A minibinder against a RelE/ParE family toxin from Neolewinella

The starting design was a 76-residue minibinder that laid its third helix against a type II toxin-antitoxin system RelE/ParE family toxin from Neolewinella. All structures and binding effects described here were computational predictions, not measurements.

Target: MPTFALNKMELPVTASVEVCWLEIDGSAPFVDFTARMEKSGKRSDLVKLSVLFEEIAHGRQLPRNALKELKGVPAEDDWREYELRKNQIRVYFFLIPPDNNIVVMGEFKKKDKEQRKNITKFREIKAAFKAAYLRGELEEE

Starting binder: MYSGSSGKNLPRSFKREFADWVRKFLAENPDVSDDELYNAIYSYASSHSDKFKSDEEFLAYVEYVFYSFSFFRLNR

A model of the two together, with the target as the first chain:
Amino acid sequence: MPTFALNKMELPVTASVEVCWLEIDGSAPFVDFTARMEKSGKRSDLVKLSVLFEEIAHGRQLPRNALKELKGVPAEDDWREYELRKNQIRVYFFLIPPDNNIVVMGEFKKKDKEQRKNITKFREIKAAFKAAYLRGELEEE
Amino acid sequence: MYSGSSGKNLPRSFKREFADWVRKFLAENPDVSDDELYNAIYSYASSHSDKFKSDEEFLAYVEYVFYSFSFFRLNR
Repeated sequence: MPTFALNKMELPVTASVEVCWLEIDGSAPFVDFTARMEKSGKRSDLVKLSVLFEEIAHGRQLPRNALKELKGVPAEDDWREYELRKNQIRVYFFLIPPDNNIVVMGEFKKKDKEQRKNITKFREIKAAFKAAYLRGELEEE
Repeated sequence: MYSGSSGKNLPRSFKREFADWVRKFLAENPDVSDDELYNAIYSYASSHSDKFKSDEEFLAYVEYVFYSFSFFRLNR
């Protein structure tokens, strides 16, 4: 069974909404993604992405072309799923009500088949995390 | 499979102390460059080299810490 931990993003001190990235078995897919983007010359896209996360943390609405709610979440699951979009970058996160945003992974634009695989992986990770969360089995910090 | 390096084998207390140290360093040095931040993280990890089982684990964790703190500095 995977072990999970949440890490609070280092956002401005006045953040009103929580944004965390997920650790899975001692690895952080979102941090790894940002490192890959920096090393591959996508720094300007990362800058714009960081602005969008600051907006989320302040509880502001994002432009419709920047944030998409994913379809297909079962009606009994109140943890909404989102795709954050900037140029060719996609970041997948889910919301633990009321205001805890859990960032799982990012990708640089892929063909539709690859994106569907990544969304499936995102959903598998969310499901495993939710089971652990409801059992109280998270690693702190 | 998943190959990131958030220090799975490191003591949780050490990971917390490391992050707290970086937060204090950044609070005291708000204008440091990314290169200076990386060097500070590297130096801190080096002074605790007994916490790491290999050079590979050491370098991977230094990089992890650096990118986890530098992301929100990109627009500063």

From that helix, binder Tyr64 and Ser68 met target Trp21 and Val31, while binder Phe71 nestled among target Phe30, Thr34, Leu49, Ser50 and Phe53. The binder's N-terminal loop ran beside target Gly26, and salt bridges lay around the edges.

The first mutant, R12I in binder helix 1, showed a decline in predicted affinity. The arginine had formed a salt bridge with target Glu139 and a hydrogen bond to the backbone of Glu140. Isoleucine's side chain could supply neither to this acidic tail, and the complex could not be modelled reliably.

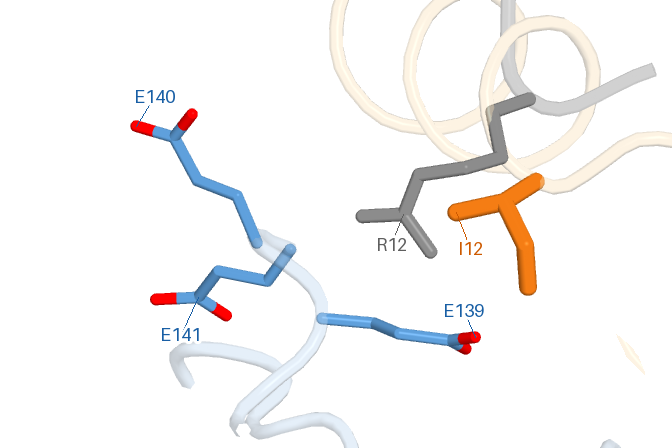
R12I near target Glu139, Glu140 and Glu141, with the old side chain gray, the new one orange and target residues blue. Here and below, any dashes link polar atoms that lie close in one sampled model; a bond that most other predictions lack is treated as absent in the text.

Y64F, in helix 3, yielded a binder predicted to grip less firmly than the incumbent, the best design so far. The tyrosine had hydrogen-bonded to target Trp21 and Glu23 while resting against Ala28 and Val31. Removing only its hydroxyl left the binding mode uncertain, suggesting that those bonds helped position the helix.

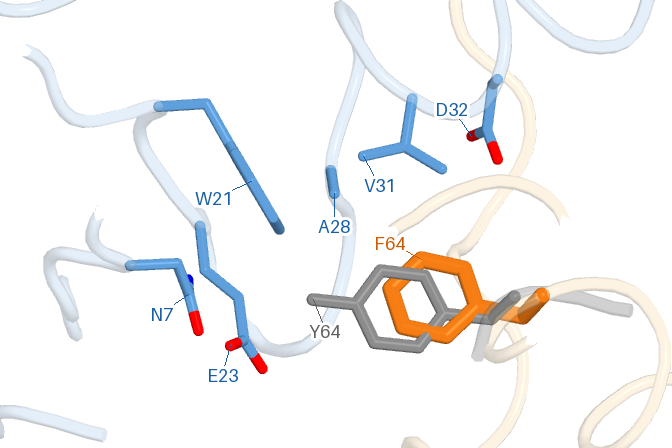
Y64F with target Trp21, Glu23, Ala28 and Val31.

With Y2L+S68D, predicted binding suffered greatly, and no trustworthy arrangement emerged. Binder Tyr2, in the opening loop, had only grazed target Asp32, whereas Ser68 sat against target Trp21 and Val31. Forcing a carboxylate onto that nonpolar surface was the likelier cause, although neither substitution was tested alone.

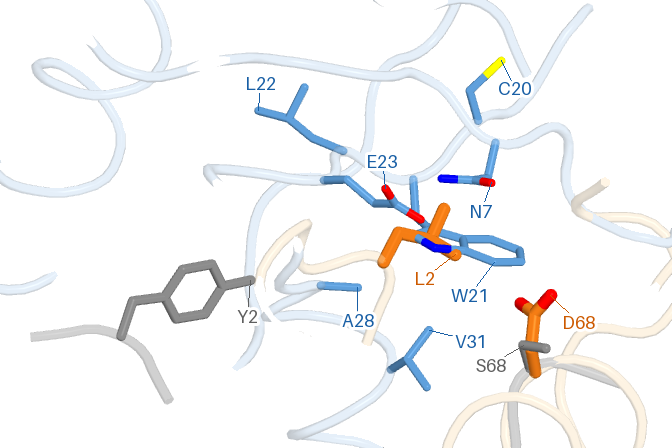
Y2L+S68D laid onto the earlier design's pose, with target Trp21, Glu23 and Val31.

For R23Q, in helix 1, predicted affinity scarcely departed from the incumbent's. Glutamine gave up the salt bridge to target Glu10 but still touched that residue, and binder Met1 and Tyr2 gained hydrogen bonds to target Lys39 and Asp32. The bridge appeared dispensable, or its loss was offset. Arginine stayed.

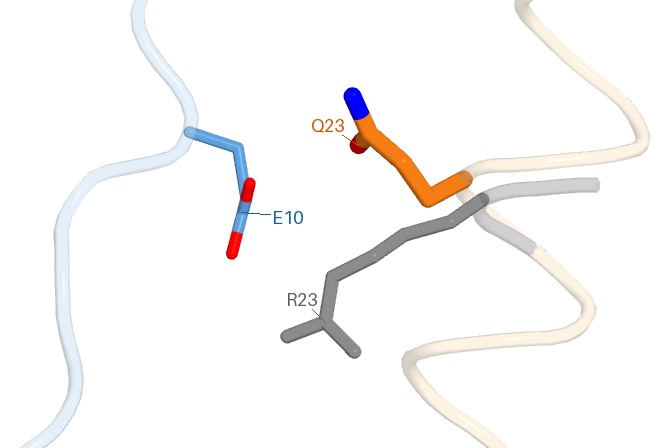
R23Q beside target Glu10.

A mutant carrying F71H was predicted to hold the target far less firmly. The phenylalanine in helix 3 had filled the largely hydrophobic pocket around target Phe30, Leu49 and Phe53. The smaller, polar histidine was presumably costly to bury there, and the binder found no dependable placement.

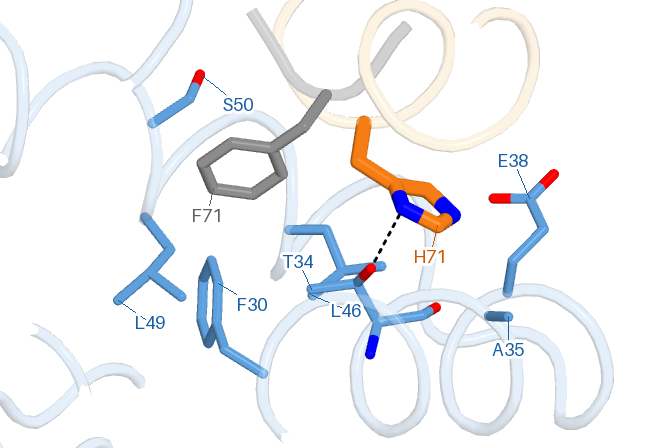
F71H among target Phe30, Thr34, Leu46, Leu49 and Ser50.

With A19K, predicted binding improved. The alanine in helix 1 had made no lasting contact, whereas lysine reached far enough to hydrogen-bond to target Asn7 and form a salt bridge with Glu141. Another positive charge plausibly suited the acidic tail. Binder Ser3 also gained a hydrogen bond to target Asp32, and this mutant became the incumbent.

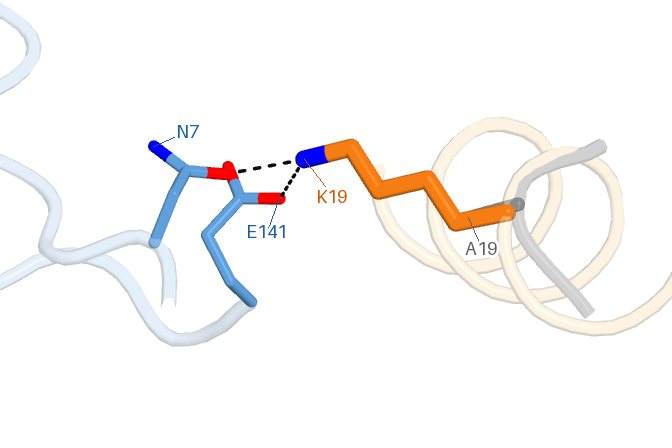
A19K with target Asn7 and Glu141.

The double substitution R12Y+K19E brought a decline in predicted affinity. Binder Tyr12 lay against target Glu139 and Glu140 without the former salt bridge, while Glu19 replaced attraction to target Glu141 with a like charge nearby. Both changes plausibly weakened the pairing with the tail, but their shares could not be separated.

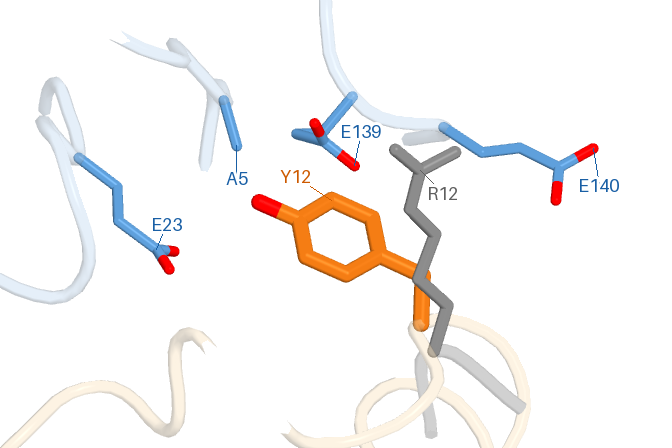
R12Y near target Glu23, Glu139 and Glu140.

R16N, also in helix 1, gave a binder expected to grip about as firmly as the incumbent. Arginine and asparagine alike only brushed target Glu141, so there was apparently little to lose. The substitution was not kept.

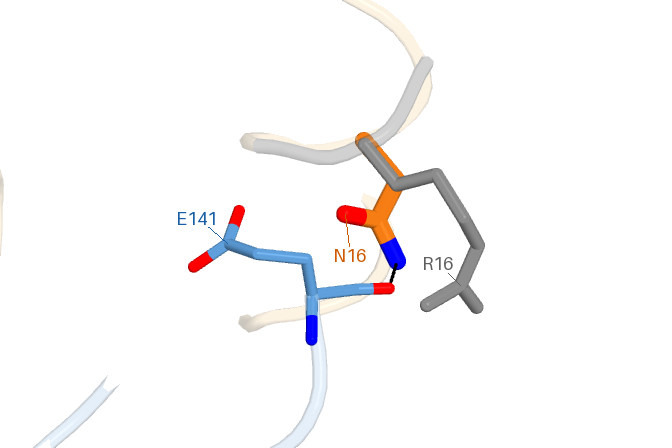
R16N near target Glu141.

Under R23K, predicted binding was essentially unaffected. Lysine preserved both the close contact and the salt bridge with target Glu10. Together with the earlier glutamine, it suggested a position tolerant of long polar side chains. Arginine again stayed.

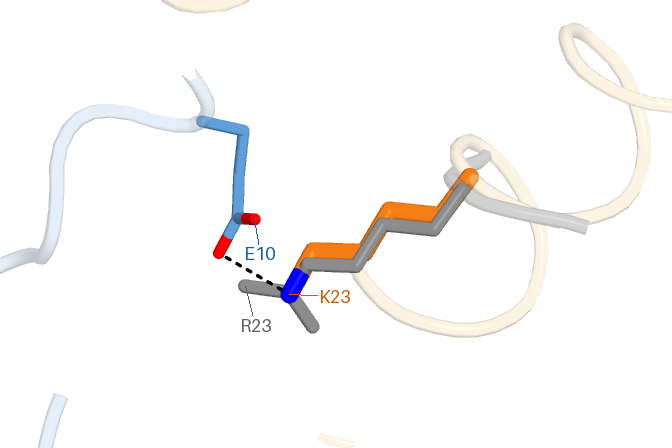
R23K beside target Glu10.

The predicted affinity of E63F fell below the incumbent's. The glutamate in helix 3 had formed a salt bridge with target Lys39, while phenylalanine found no steady partner. The substitution apparently traded a charge pair for an unused hydrophobic ring.

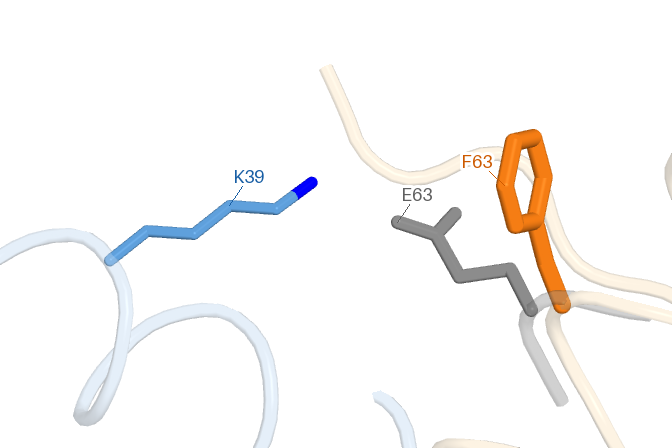
E63F near target Lys39.

F72P, in the loop just after helix 3, yielded a binder predicted to grip far more firmly. Proline touched the same target residues as phenylalanine, Met9, Glu10 and Leu11, so its own contacts did not explain the gain. Its compact, rigid ring may have seated the helix better: binder Phe71 now reached target Met9 and Tyr64 hydrogen-bonded to target Asn7, although a few other contacts lapsed. This became the incumbent.

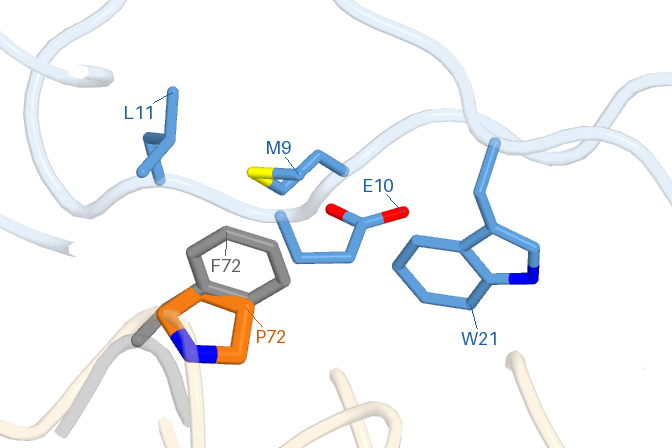
F72P with target Met9, Glu10, Leu11 and Trp21.

With Y2D, predicted binding was about unchanged. The binder's tyrosine had only skimmed target Ser27, and aspartate made no regular contact, consistent with a loop position that contributed little. Tyrosine was retained.

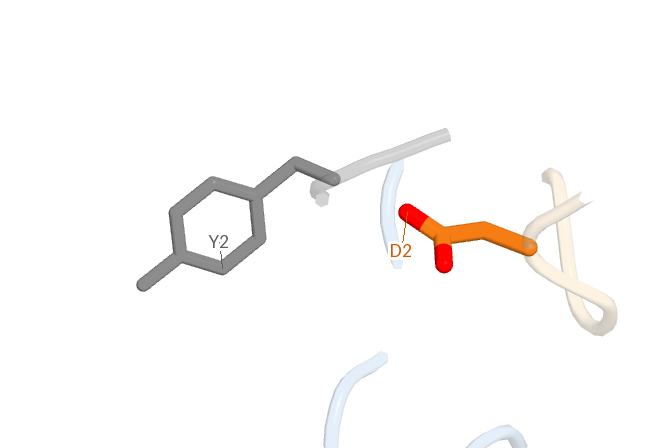
Y2D, with the old binder laid onto the new pose and no target residue close enough to be drawn.

The pair Y67L+S70W, in helix 3, improved on the incumbent's predicted affinity. Binder Tyr67 had lain along target Ala35, Glu38 and Lys39, whereas leucine settled against the nonpolar Val31 and Ala35. Tryptophan reached target Glu38 and Leu46 from a position where serine had been idle. Broader hydrophobic contact may have outweighed the accompanying loss of binder Glu63's salt bridge. Neither substitution was isolated, and both were carried forward.

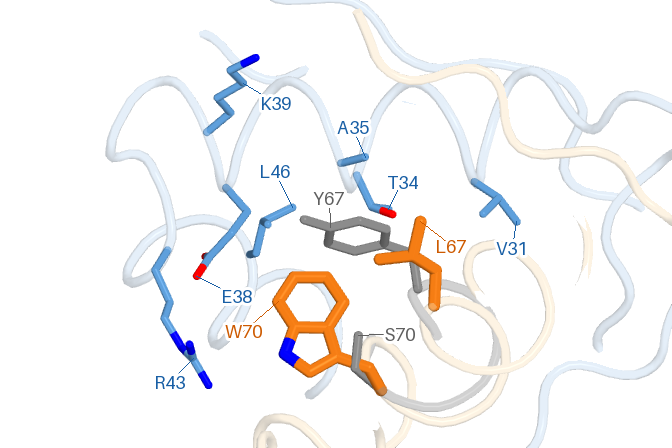
Y67L+S70W with target Val31, Ala35, Glu38, Lys39 and Leu46.

S6K+W70S produced a binder predicted to hold less firmly than the incumbent. In the opening loop, lysine kept the backbone pairing with target Gly26 and gained a salt bridge to Asp32, but lost serine's additional hydrogen bond to Gly26 and its contact with Glu23. Restoring binder Ser70 gave up the contacts with target Glu38 and Leu46. Either substitution could have been responsible.

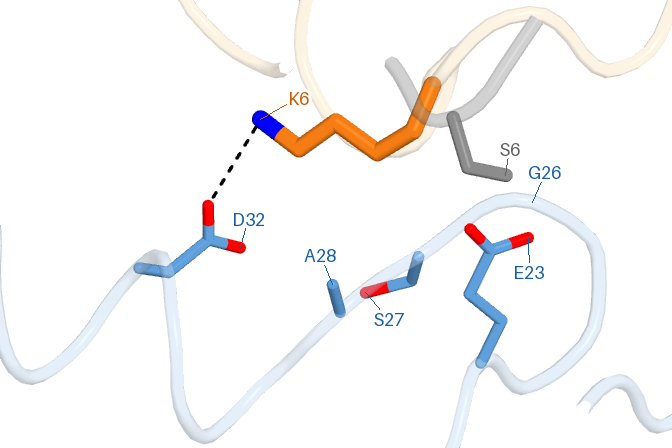
S6K near target Glu23, Gly26, Ser27 and Asp32.

With P72R, predicted binding suffered severely. Arginine kept none of proline's contacts with target Met9, Glu10 and Leu11, despite the negative charge on Glu10, and binder Phe71 lost touch with target Leu46 and Leu49. A long, charged side chain here apparently unsettled the neighboring anchor.

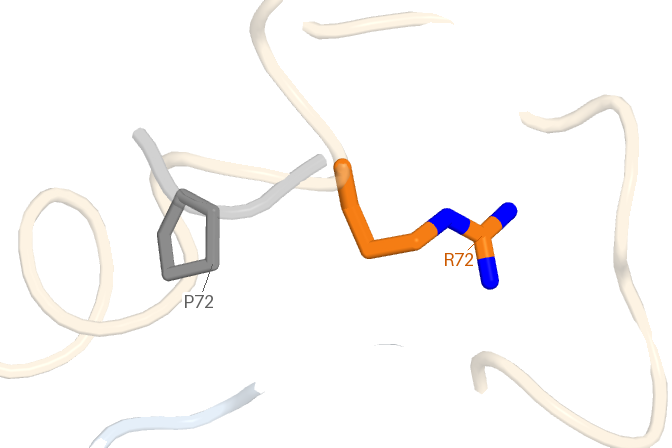
P72R, with the old binder laid onto the new pose and no target residue close enough to be drawn.

For R16K, predicted affinity stayed level with the incumbent's. Lysine lost arginine's glancing contact with target Glu141, again suggesting a peripheral position. Binder Arg12's salt bridge to target Glu139 also lapsed, so that bridge alone may not have explained the earlier sensitivity of position 12. The substitution was not adopted.

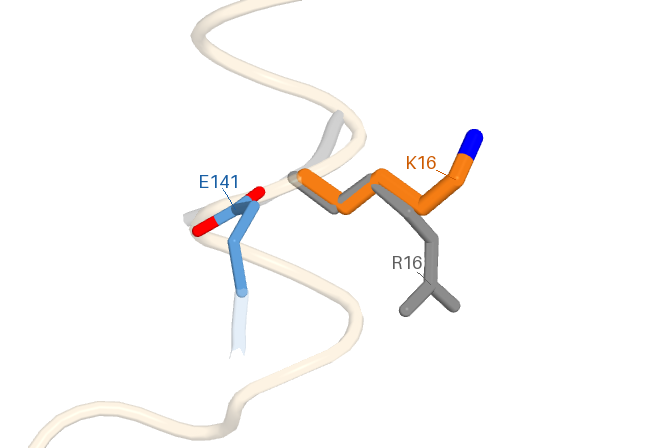
R16K near target Glu141.

The best design overall therefore carried A19K+Y67L+S70W+F72P. It was predicted to bind far better than the starting design, with a confidently modelled interface.

Final binder: MYSGSSGKNLPRSFKREFKDWVRKFLAENPDVSDDELYNAIYSYASSHSDKFKSDEEFLAYVEYVFLSFWFPRLNR

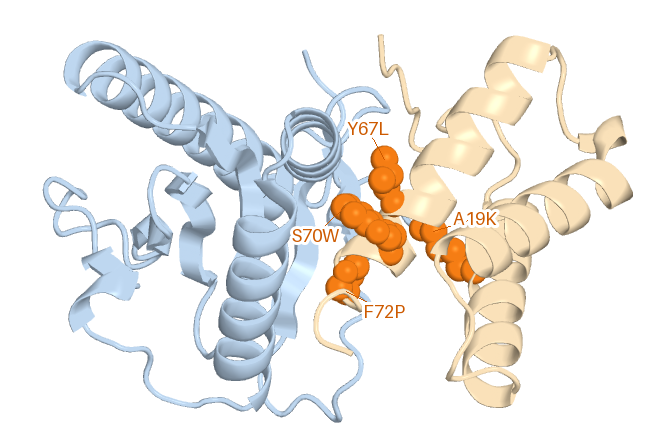
The whole final complex, with the target pale blue, the binder pale orange and the side chains that differ from the start as orange spheres.

The predictions favored an interface carried by binder helix 3 and the loop after it: phenylalanine at 71 for the target's hydrophobic pocket, proline at 72 against target Met9 to Leu11, and tyrosine at 64 with its hydroxyl directed at target Trp21 and Glu23. Leucine at 67 and tryptophan at 70 were favored as a pair, and a small neutral residue probably suited 68. Arginine at 12 and lysine at 19 complemented the target's acidic tail, while binder positions 2, 16 and 23 appeared tolerant. The predictions disfavored histidine at 71, arginine at 72, phenylalanine at 63 or 64 and isoleucine at 12 and, on the weaker evidence of double mutants, acidic side chains at 19 or 68.